Researcher: The target is a DUF6884 domain-containing protein from Catenulisporales, possibly just one domain of it.

Its sequence: MATSTAASIILVGDGTAQLSEPVAARDLYVSPLFASRRAQAEESGVPWFVVSGRWGLIDPDEVIAPYSFSFTQQSVNYRRAWGRFVAEQLCLVASVGRDTVVEINAGGAYAAALVNPIQYLGAQVRRATVDANGAGHEPR

The starting 66-residue minibinder: EEEEEEEEEEREEREFDEDWEPELERRSERLLERLEKRDVSDEEKEQIERRLNEWAKKFLRFLRKP

Backbone model:
């Protein structure tokens, strides 16, 4: 019975709307979507991290200067290399294996790049539940 | 593949190496501090670090592309 298992780690995608000064990553991104994802991650009590197409895995307490970057405009090879790099970074902060559930709360391009390399390491990957109010959400 | 990209690159610009490599390495060091606090064997830590270094090098080459 492989029913819902609580997440072991939550990954939250960065965003383009950012403060104008270096601050802790948890505070750098100011879109309503990021704020909602941060709030859900923090309420869960589960360790969580930011993922950035420019920097990879980011500790939420790390001070990050604002930056401009478009992950979806990068090549397929970039996105593949990025996904593997982030999966290897994840091994620094958690045991990534059969009992690990990684929840991805990020846009479709980030999720698409991360699923395979994380599964290759043996973990389960779960997309964050789009809320019950649904939105024309199509993960892509 | 890497040689093909360098072939067409104009030439190494000093500003790319100055900003990107040191900053990305510093972020990896902060995450490596978390690894040191995990209860895993020295051998496992070495494997994790070796794989990370290999993939970091591959990823950094894509970051230098304009």
């Amino acid at each position: 019975m492989a029913t819902s298992t609580a997440a072991s780690i939550i990954l939250v995608g960065d965003g383009t709307a950012q403060l104008s000064e270096p601050v802790a990553a948890r505070d750098l991104y100011v879109s309503p979507l990021f704020a909602s994802r941060r709030a859900q991650a923090e309420e869960s009590g589960v360790p969580w991290f930011v993922v950035s197409g420019r920097w990879g895995l980011i500790d939420p307490d790390e001070v990050i200067a604002p930056y401009s970057f478009s992950f979806t405009q990068q090549s397929v090879n970039y996105r593949r290399a990025w996904g593997r790099f982030v999966a290897e970074q994840l091994c620094l902060v958690a045991s990534v294996g059969r009992d690990t559930v990684v929840e991805i709360n990020a846009g479709g391009a980030y999720a698409a790049a991360l699923v395979n390399p994380i599964q290759y390491l043996g973990a389960q990957v779960r997309r964050a539940t789009v809320d019950a109010n649904g939105a024309g959400h199509e993960p892509r | 593949e890497e040689e093909e990209e360098e072939e067409e690159e104009e030439r190494e610009e000093r500003e790319f190496d100055e900003d990107w490599e040191p900053e990305l390495e510093r972020r990896s060091e902060r995450l490596l501090e978390r690894l040191e606090k995990r209860d895993v064997s020295d051998e496992e830590k070495e494997q994790i670090e070796r794989r990370l270094n290999e993939w970091a090098k591959k990823f950094l080459r894509f970051l230098r592309k304009p």

Where does the binder sit?

Modeller: Its second helix lies along a helical stretch of the target that includes Tyr78, Phe85 and Leu92. Its first helix covers that leucine and reaches the target's Trp55, on a strand. These structures and all effects on binding are computed, not measured.

Researcher: What is the effect of aspartate in place of the binder's Lys58?

Modeller: Negative, as predicted. This second-helix lysine has no steady target contact, and aspartate only grazes the target's Ala81. The contacts don't explain the drop, so the starting design remains the template, the best so far.

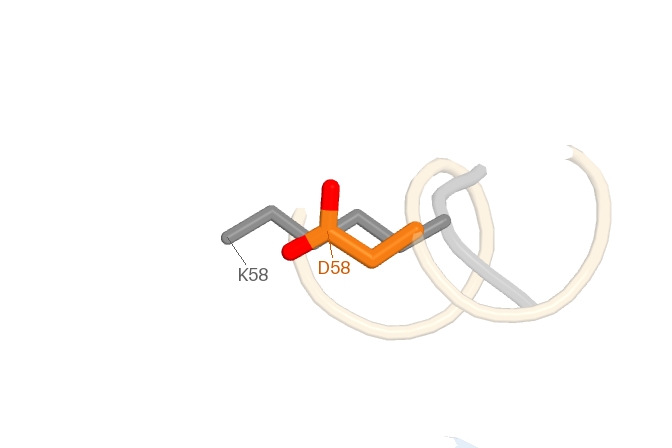
Aspartate in place of Lys58, with the old side chain gray and the new one orange; target residues, blue in these close-ups, are too distant to draw. In every panel, a dashed line is a polar contact in that particular model; only those that persist from model to model count as bonds in the text.

Researcher: Do tryptophan in place of Leu31 and phenylalanine in place of Ile48 improve binding?

Modeller: No, predicted binding is far worse, with no reliable pose. In the template, Leu31 on the first helix rests against the target's Leu57, Gln89 and Leu92, and Ile48 on the second meets its Cys91. The rings may crowd these spots, though either could be responsible.

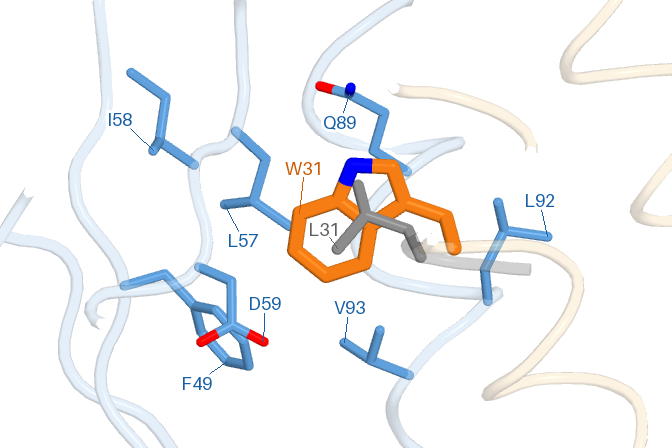
Tryptophan in place of Leu31, with target residues including Leu57, Gln89 and Leu92.

Researcher: Which way does affinity move with lysine in place of Glu10?

Modeller: It is expected to stay put. Neither side chain makes steady target contact from this binder loop, which probably explains why reversing the charge matters little. The template is unchanged.

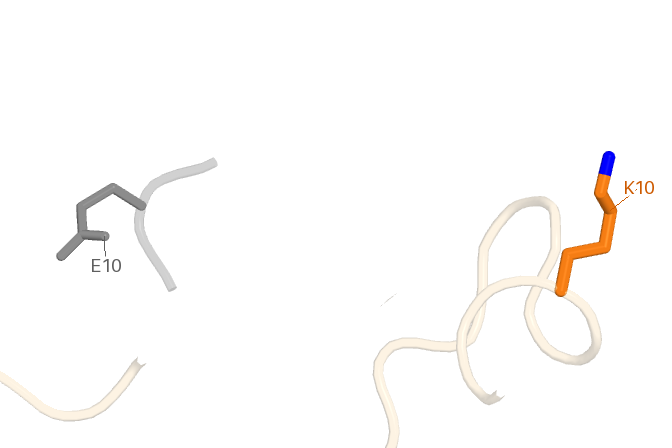
Lysine in place of Glu10, old binder overlaid on the new pose, with no target residue near enough to draw.

Researcher: Is the variant with glutamine in place of Trp20 stronger than the template?

Modeller: Yes, it is predicted to be stronger, and it becomes the template. The first-helix tryptophan lies against the target's Arg54, which glutamine only brushes. Less contact doesn't explain a gain, but a smaller, polar side chain may suit this charged neighbour better.

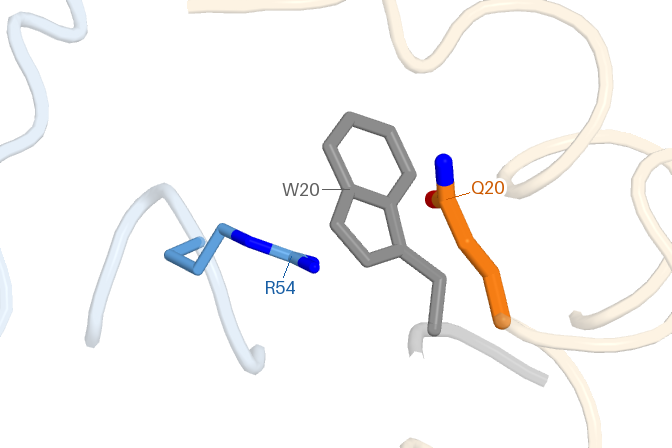
Glutamine in place of Trp20, beside the target's Arg54.

Researcher: How would you describe the impact of tryptophan in place of Arg38 with lysine in place of Ile48?

Modeller: Strongly negative, most likely, and no dependable pose emerges. Arg38, in the loop between the binder's helices, hydrogen-bonds to the target's Ser95 and the backbone of its Cys91 and Ala94. Tryptophan cannot reproduce that network, while lysine brings charge to a nonpolar contact with Cys91. Both could hurt.

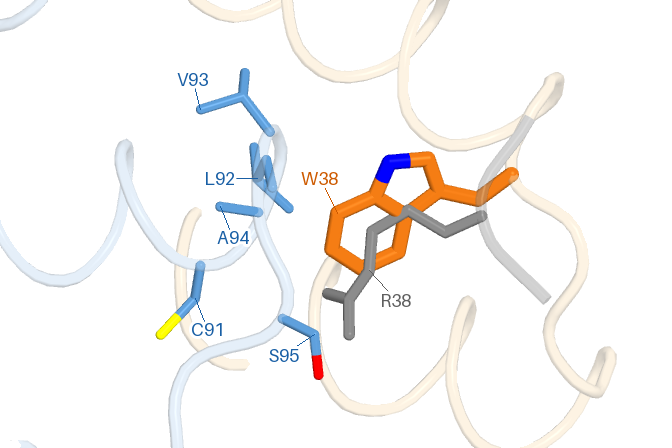
Tryptophan in place of Arg38, with the target's Cys91 through Ser95.

Researcher: I only have budget for improvements. Does isoleucine in place of Arg51 with serine in place of Leu52 qualify?

Modeller: It doesn't; predicted binding falls sharply and the pose is uncertain. On the second helix, Arg51 forms a salt bridge with the target's Glu88, and Leu52 nestles among its Phe85, Glu88, Gln89 and Leu92. The pair removes both a charge partner and central hydrophobic bulk, a plausible cause.

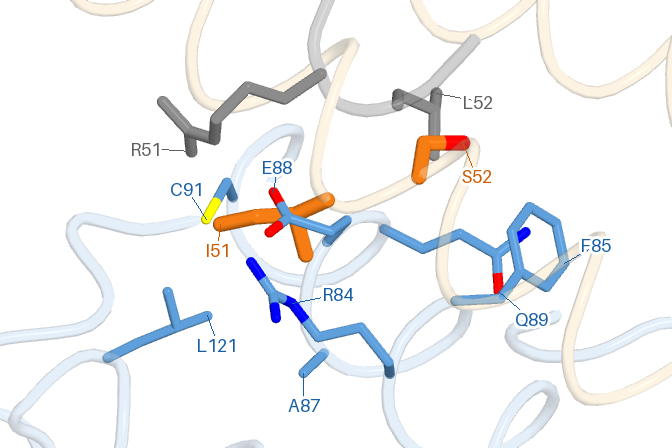
Isoleucine in place of Arg51 and serine in place of Leu52, overlaid on the earlier pose near the target's Phe85, Glu88 and Gln89.

Researcher: What is the effect of tryptophan in place of Glu2 with lysine in place of Arg38?

Modeller: Very negative in the prediction, with no trustworthy pose. Glu2, in a loop, has no steady target contact, so suspicion falls on position 38, although this round doesn't isolate it. Lysine keeps the charge but lacks arginine's broad group of hydrogen-bond donors.

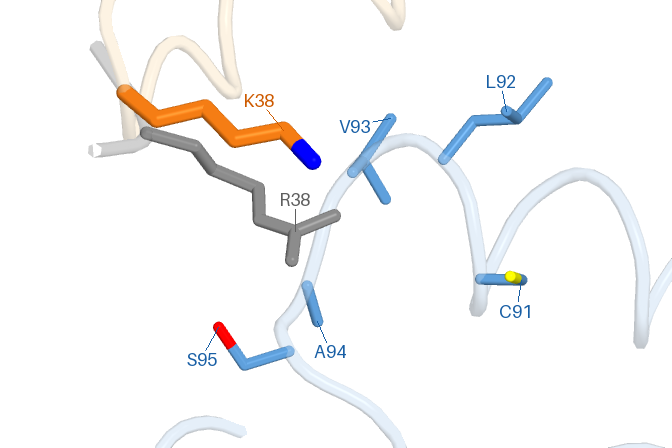
Lysine in place of Arg38, with the target's Cys91 through Ser95.

Researcher: Do valine in place of Arg38 and methionine in place of Ile48 make it bind better?

Modeller: No, it is modelled as binding far worse, again without a settled pose. Valine's side chain offers no hydrogen bonds to the target's Cys91, Ala94 or Ser95. Methionine stays hydrophobic but changes the shape facing Cys91, and may contribute too.

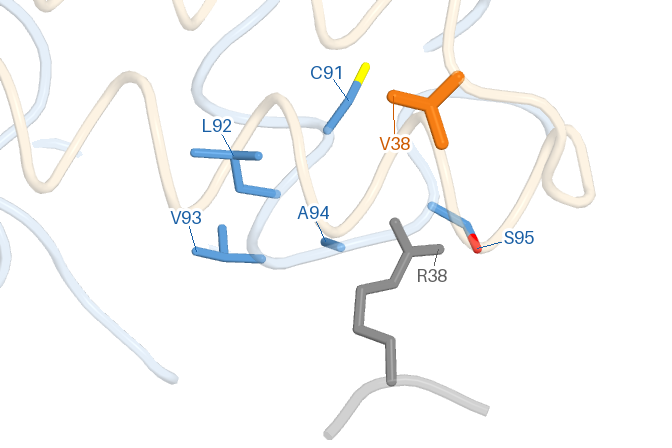
Valine in place of Arg38, overlaid on the earlier pose beside the target's Cys91 through Ser95.

Researcher: Where does affinity go with asparagine in place of Ala56 and tryptophan in place of Phe59?

Modeller: Steeply downward, by prediction, and the binder cannot be placed with confidence. Both second-helix residues touch the target's Phe85, and Phe59 also meets its Tyr78 and Trp82. Asparagine may be too polar for this aromatic patch, or tryptophan too large.

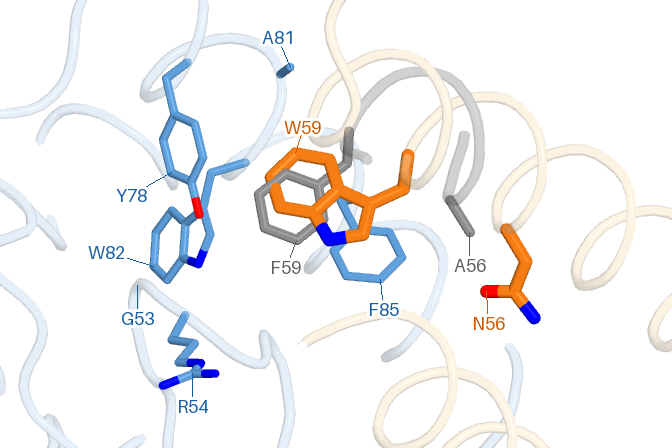
Asparagine in place of Ala56 and tryptophan in place of Phe59, with the target's Tyr78, Trp82 and Phe85.

Researcher: With tryptophan in place of Leu35 and tyrosine in place of Arg38, is it a stronger binder?

Modeller: No, it is predicted to be much weaker. Leu35, late in the first helix, touches the target's Leu92 and shares a backbone hydrogen bond with it. Tryptophan gives up both, reaching the target's Pro47, Phe49, Asp59 and Val93 instead. Tyrosine bonds to the backbone of Cys91 and Leu92 but loses the bonds to Ala94 and Ser95. The new contacts apparently don't compensate.

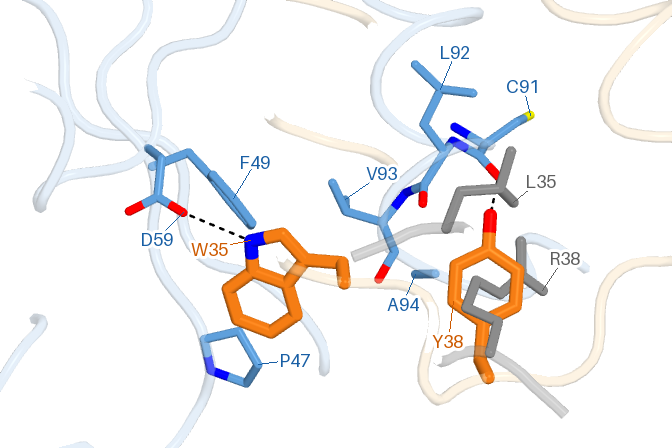
Tryptophan in place of Leu35 and tyrosine in place of Arg38, with target residues including Phe49, Asp59 and Leu92.

Researcher: What impact do you expect from alanine in place of the binder's Trp55 and leucine in place of Ala56?

Modeller: Positive, most likely, and this becomes the template. Alanine keeps the tryptophan's contacts with the target's Arg84 and Glu88 and adds Phe85, which position 56 still touches as leucine. Shifting bulk along the helix may improve the fit, though neither mutation can be credited alone. Elsewhere, the binder's Gln20 gains a hydrogen bond to Tyr78 and its Asp17 a salt bridge with Arg54, while some first-helix packing is lost.

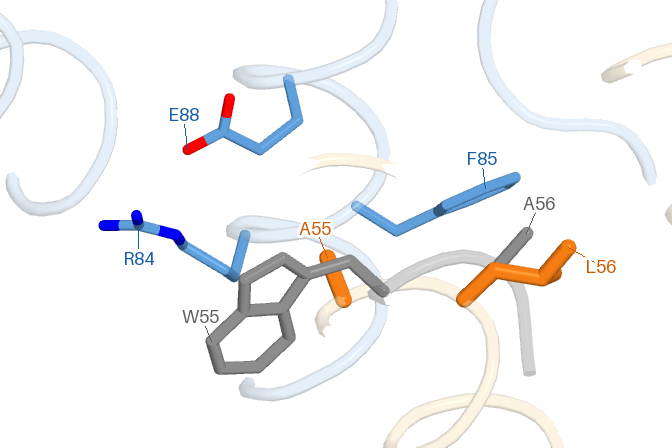
Alanine in place of the binder's Trp55 and leucine in place of Ala56, with the target's Arg84, Phe85 and Glu88.

Researcher: Does aspartate in place of Lys58 with glutamate in place of Phe62 earn a share of my budget?

Modeller: It does; predicted binding goes up, and both enter the template. Lysine only skims the target's Ala81, whereas aspartate forms a salt bridge with its Arg84. Glutamate, late in the second helix, keeps phenylalanine's contacts with Asn77 and Tyr78 but loses Ala81. The same aspartate fared worse alone in the first round, so context seems to matter. Perhaps removing the binder's Trp55 frees Arg84, or perhaps glutamate supplies the gain.

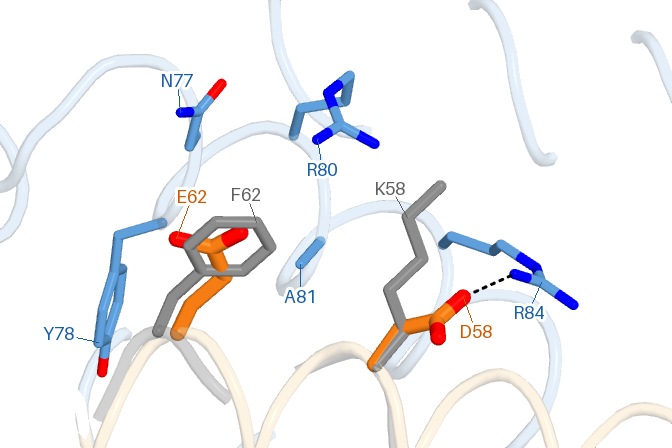
Aspartate in place of Lys58 and glutamate in place of Phe62, with the target's Asn77, Tyr78, Ala81 and Arg84.

Researcher: What does glutamine in place of Asp17 do to binding?

Modeller: Neutral, as modelled. In the current template this loop aspartate has only a faint contact with the target's Arg54, and glutamine has no steady one, so little seems to be at stake. Asp17 stays.

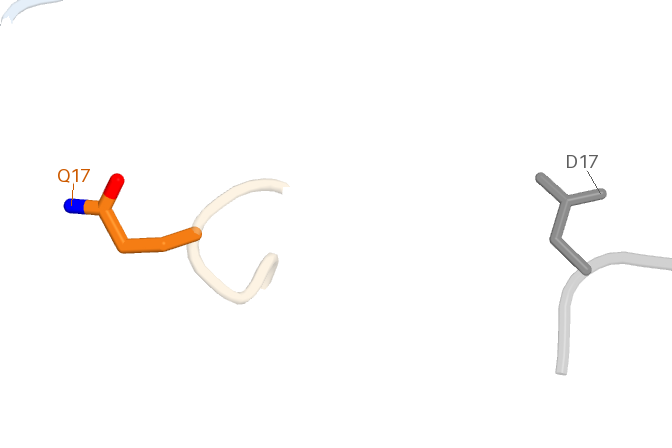
Glutamine in place of Asp17, old binder overlaid on the new pose, with no target residue near enough to draw.

Researcher: Does phenylalanine in place of both Leu35 and Leu56 help binding?

Modeller: No, it is expected to bind worse. The rings keep the leucines' respective contacts with the target's Leu92 and Phe85, but position 35 loses its backbone hydrogen bond. The extra bulk may push the backbones apart.

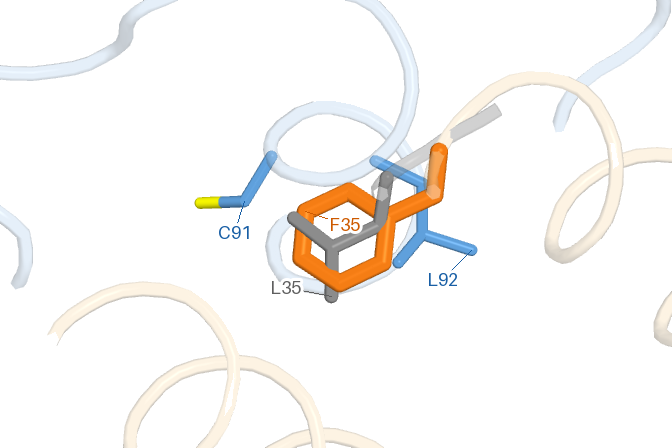
Phenylalanine in place of Leu35, with the target's Cys91 and Leu92.

Researcher: Which direction does affinity take with lysine in place of Glu4 and methionine in place of Leu52?

Modeller: Neither; the prediction stays level, so the template stands. Loop position 4 makes no steady target contact either way. Methionine, hydrophobic and close to leucine in size, preserves the contacts with the target's Phe85, Glu88, Gln89 and Leu92.

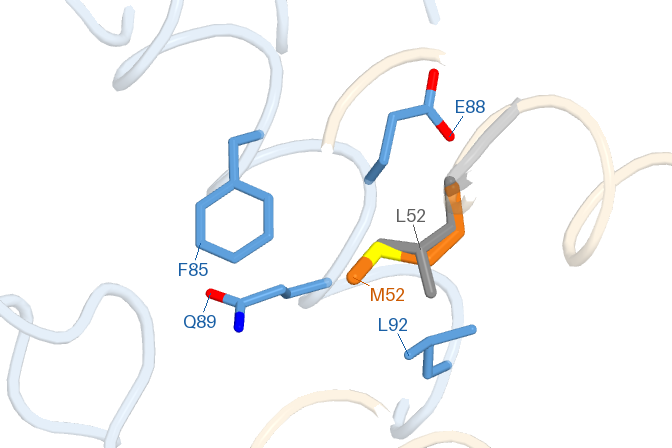
Methionine in place of Leu52, among the target's Phe85, Glu88, Gln89 and Leu92.

Researcher: Is the variant with valine in place of Leu31 and histidine in place of the binder's Glu62 stronger?

Modeller: No, weaker in the prediction. The shorter valine keeps the target's Leu92 but loses Gln89, while histidine retains the contacts with Asn77 and Tyr78. The binder's Leu35 also loses its backbone bond, and Arg38 its packing against Val93 and Ala94. That suggests loosening around position 31, though losing glutamate's charge could also count.

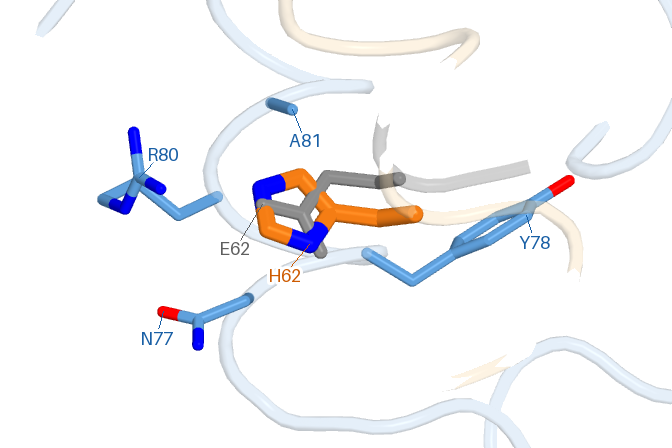
Histidine in place of the binder's Glu62, with the target's Asn77, Tyr78, Arg80 and Ala81.

Researcher: How would you describe the impact of aspartate in place of Glu23 with phenylalanine in place of Leu31?

Modeller: Negative, most likely. Aspartate, on the first helix, still touches the target's Trp55. Phenylalanine keeps Leu92 and trades Gln89 for Leu57 and Val93. The binder's Gln20 loses contact with the target's Arg54 and Trp55, so either mutation may be shifting the helix.

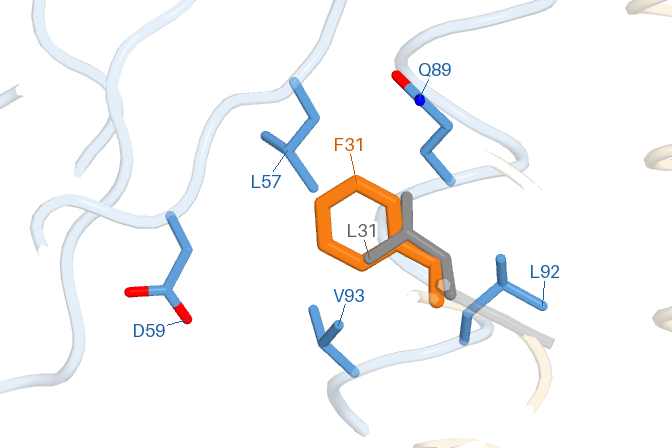
Phenylalanine in place of Leu31, with target residues including Leu57, Gln89, Leu92 and Val93.

Researcher: Which design comes out best overall?

Modeller: The one carrying Gln20, Ala55, Leu56, Asp58 and Glu62. It is predicted to bind far better than the start, with a confidently modelled interface.

Its sequence: EEEEEEEEEEREEREFDEDQEPELERRSERLLERLEKRDVSDEEKEQIERRLNEALKDFLRELRKP

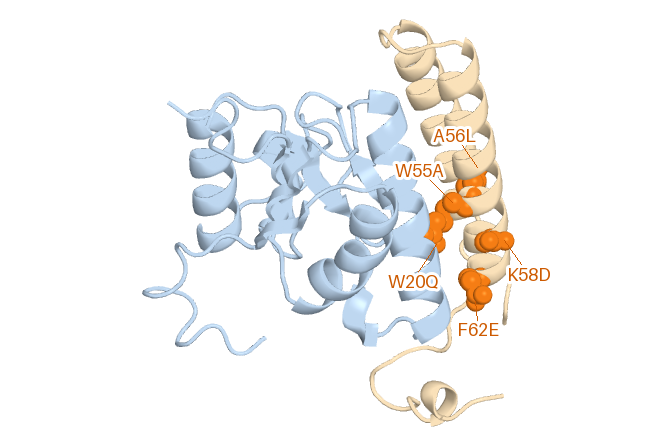
The final complex, target pale blue and binder pale orange, with side chains that differ from the start as orange spheres.

Researcher: So what does this target want from a binder?

Modeller: The predictions favor moderately sized hydrophobic side chains along the target's helix: the binder's Leu31 and Leu35 on Leu92, Ile48 on Cys91, leucine or methionine at 52, and Ala55, Leu56 and Phe59 around Phe85. Around that core they favor polar partners: the binder's Arg38 for the target's backbone at Cys91 and Ala94, Arg51 for Glu88, Gln20 for Arg54 and Tyr78, and Asp58 for Arg84, in company with Ala55 and Glu62. The binder's Arg27 and Arg30 also pair with the target's Glu62, and Arg34 with its Asp59, though none of those is varied here.

They argue against replacing Arg38, putting aromatic rings at 31 or 35, shortening Leu31, or placing small polar residues at 52 or 56. Each of those warnings rests on paired mutations, so the blame at any single position is an inference.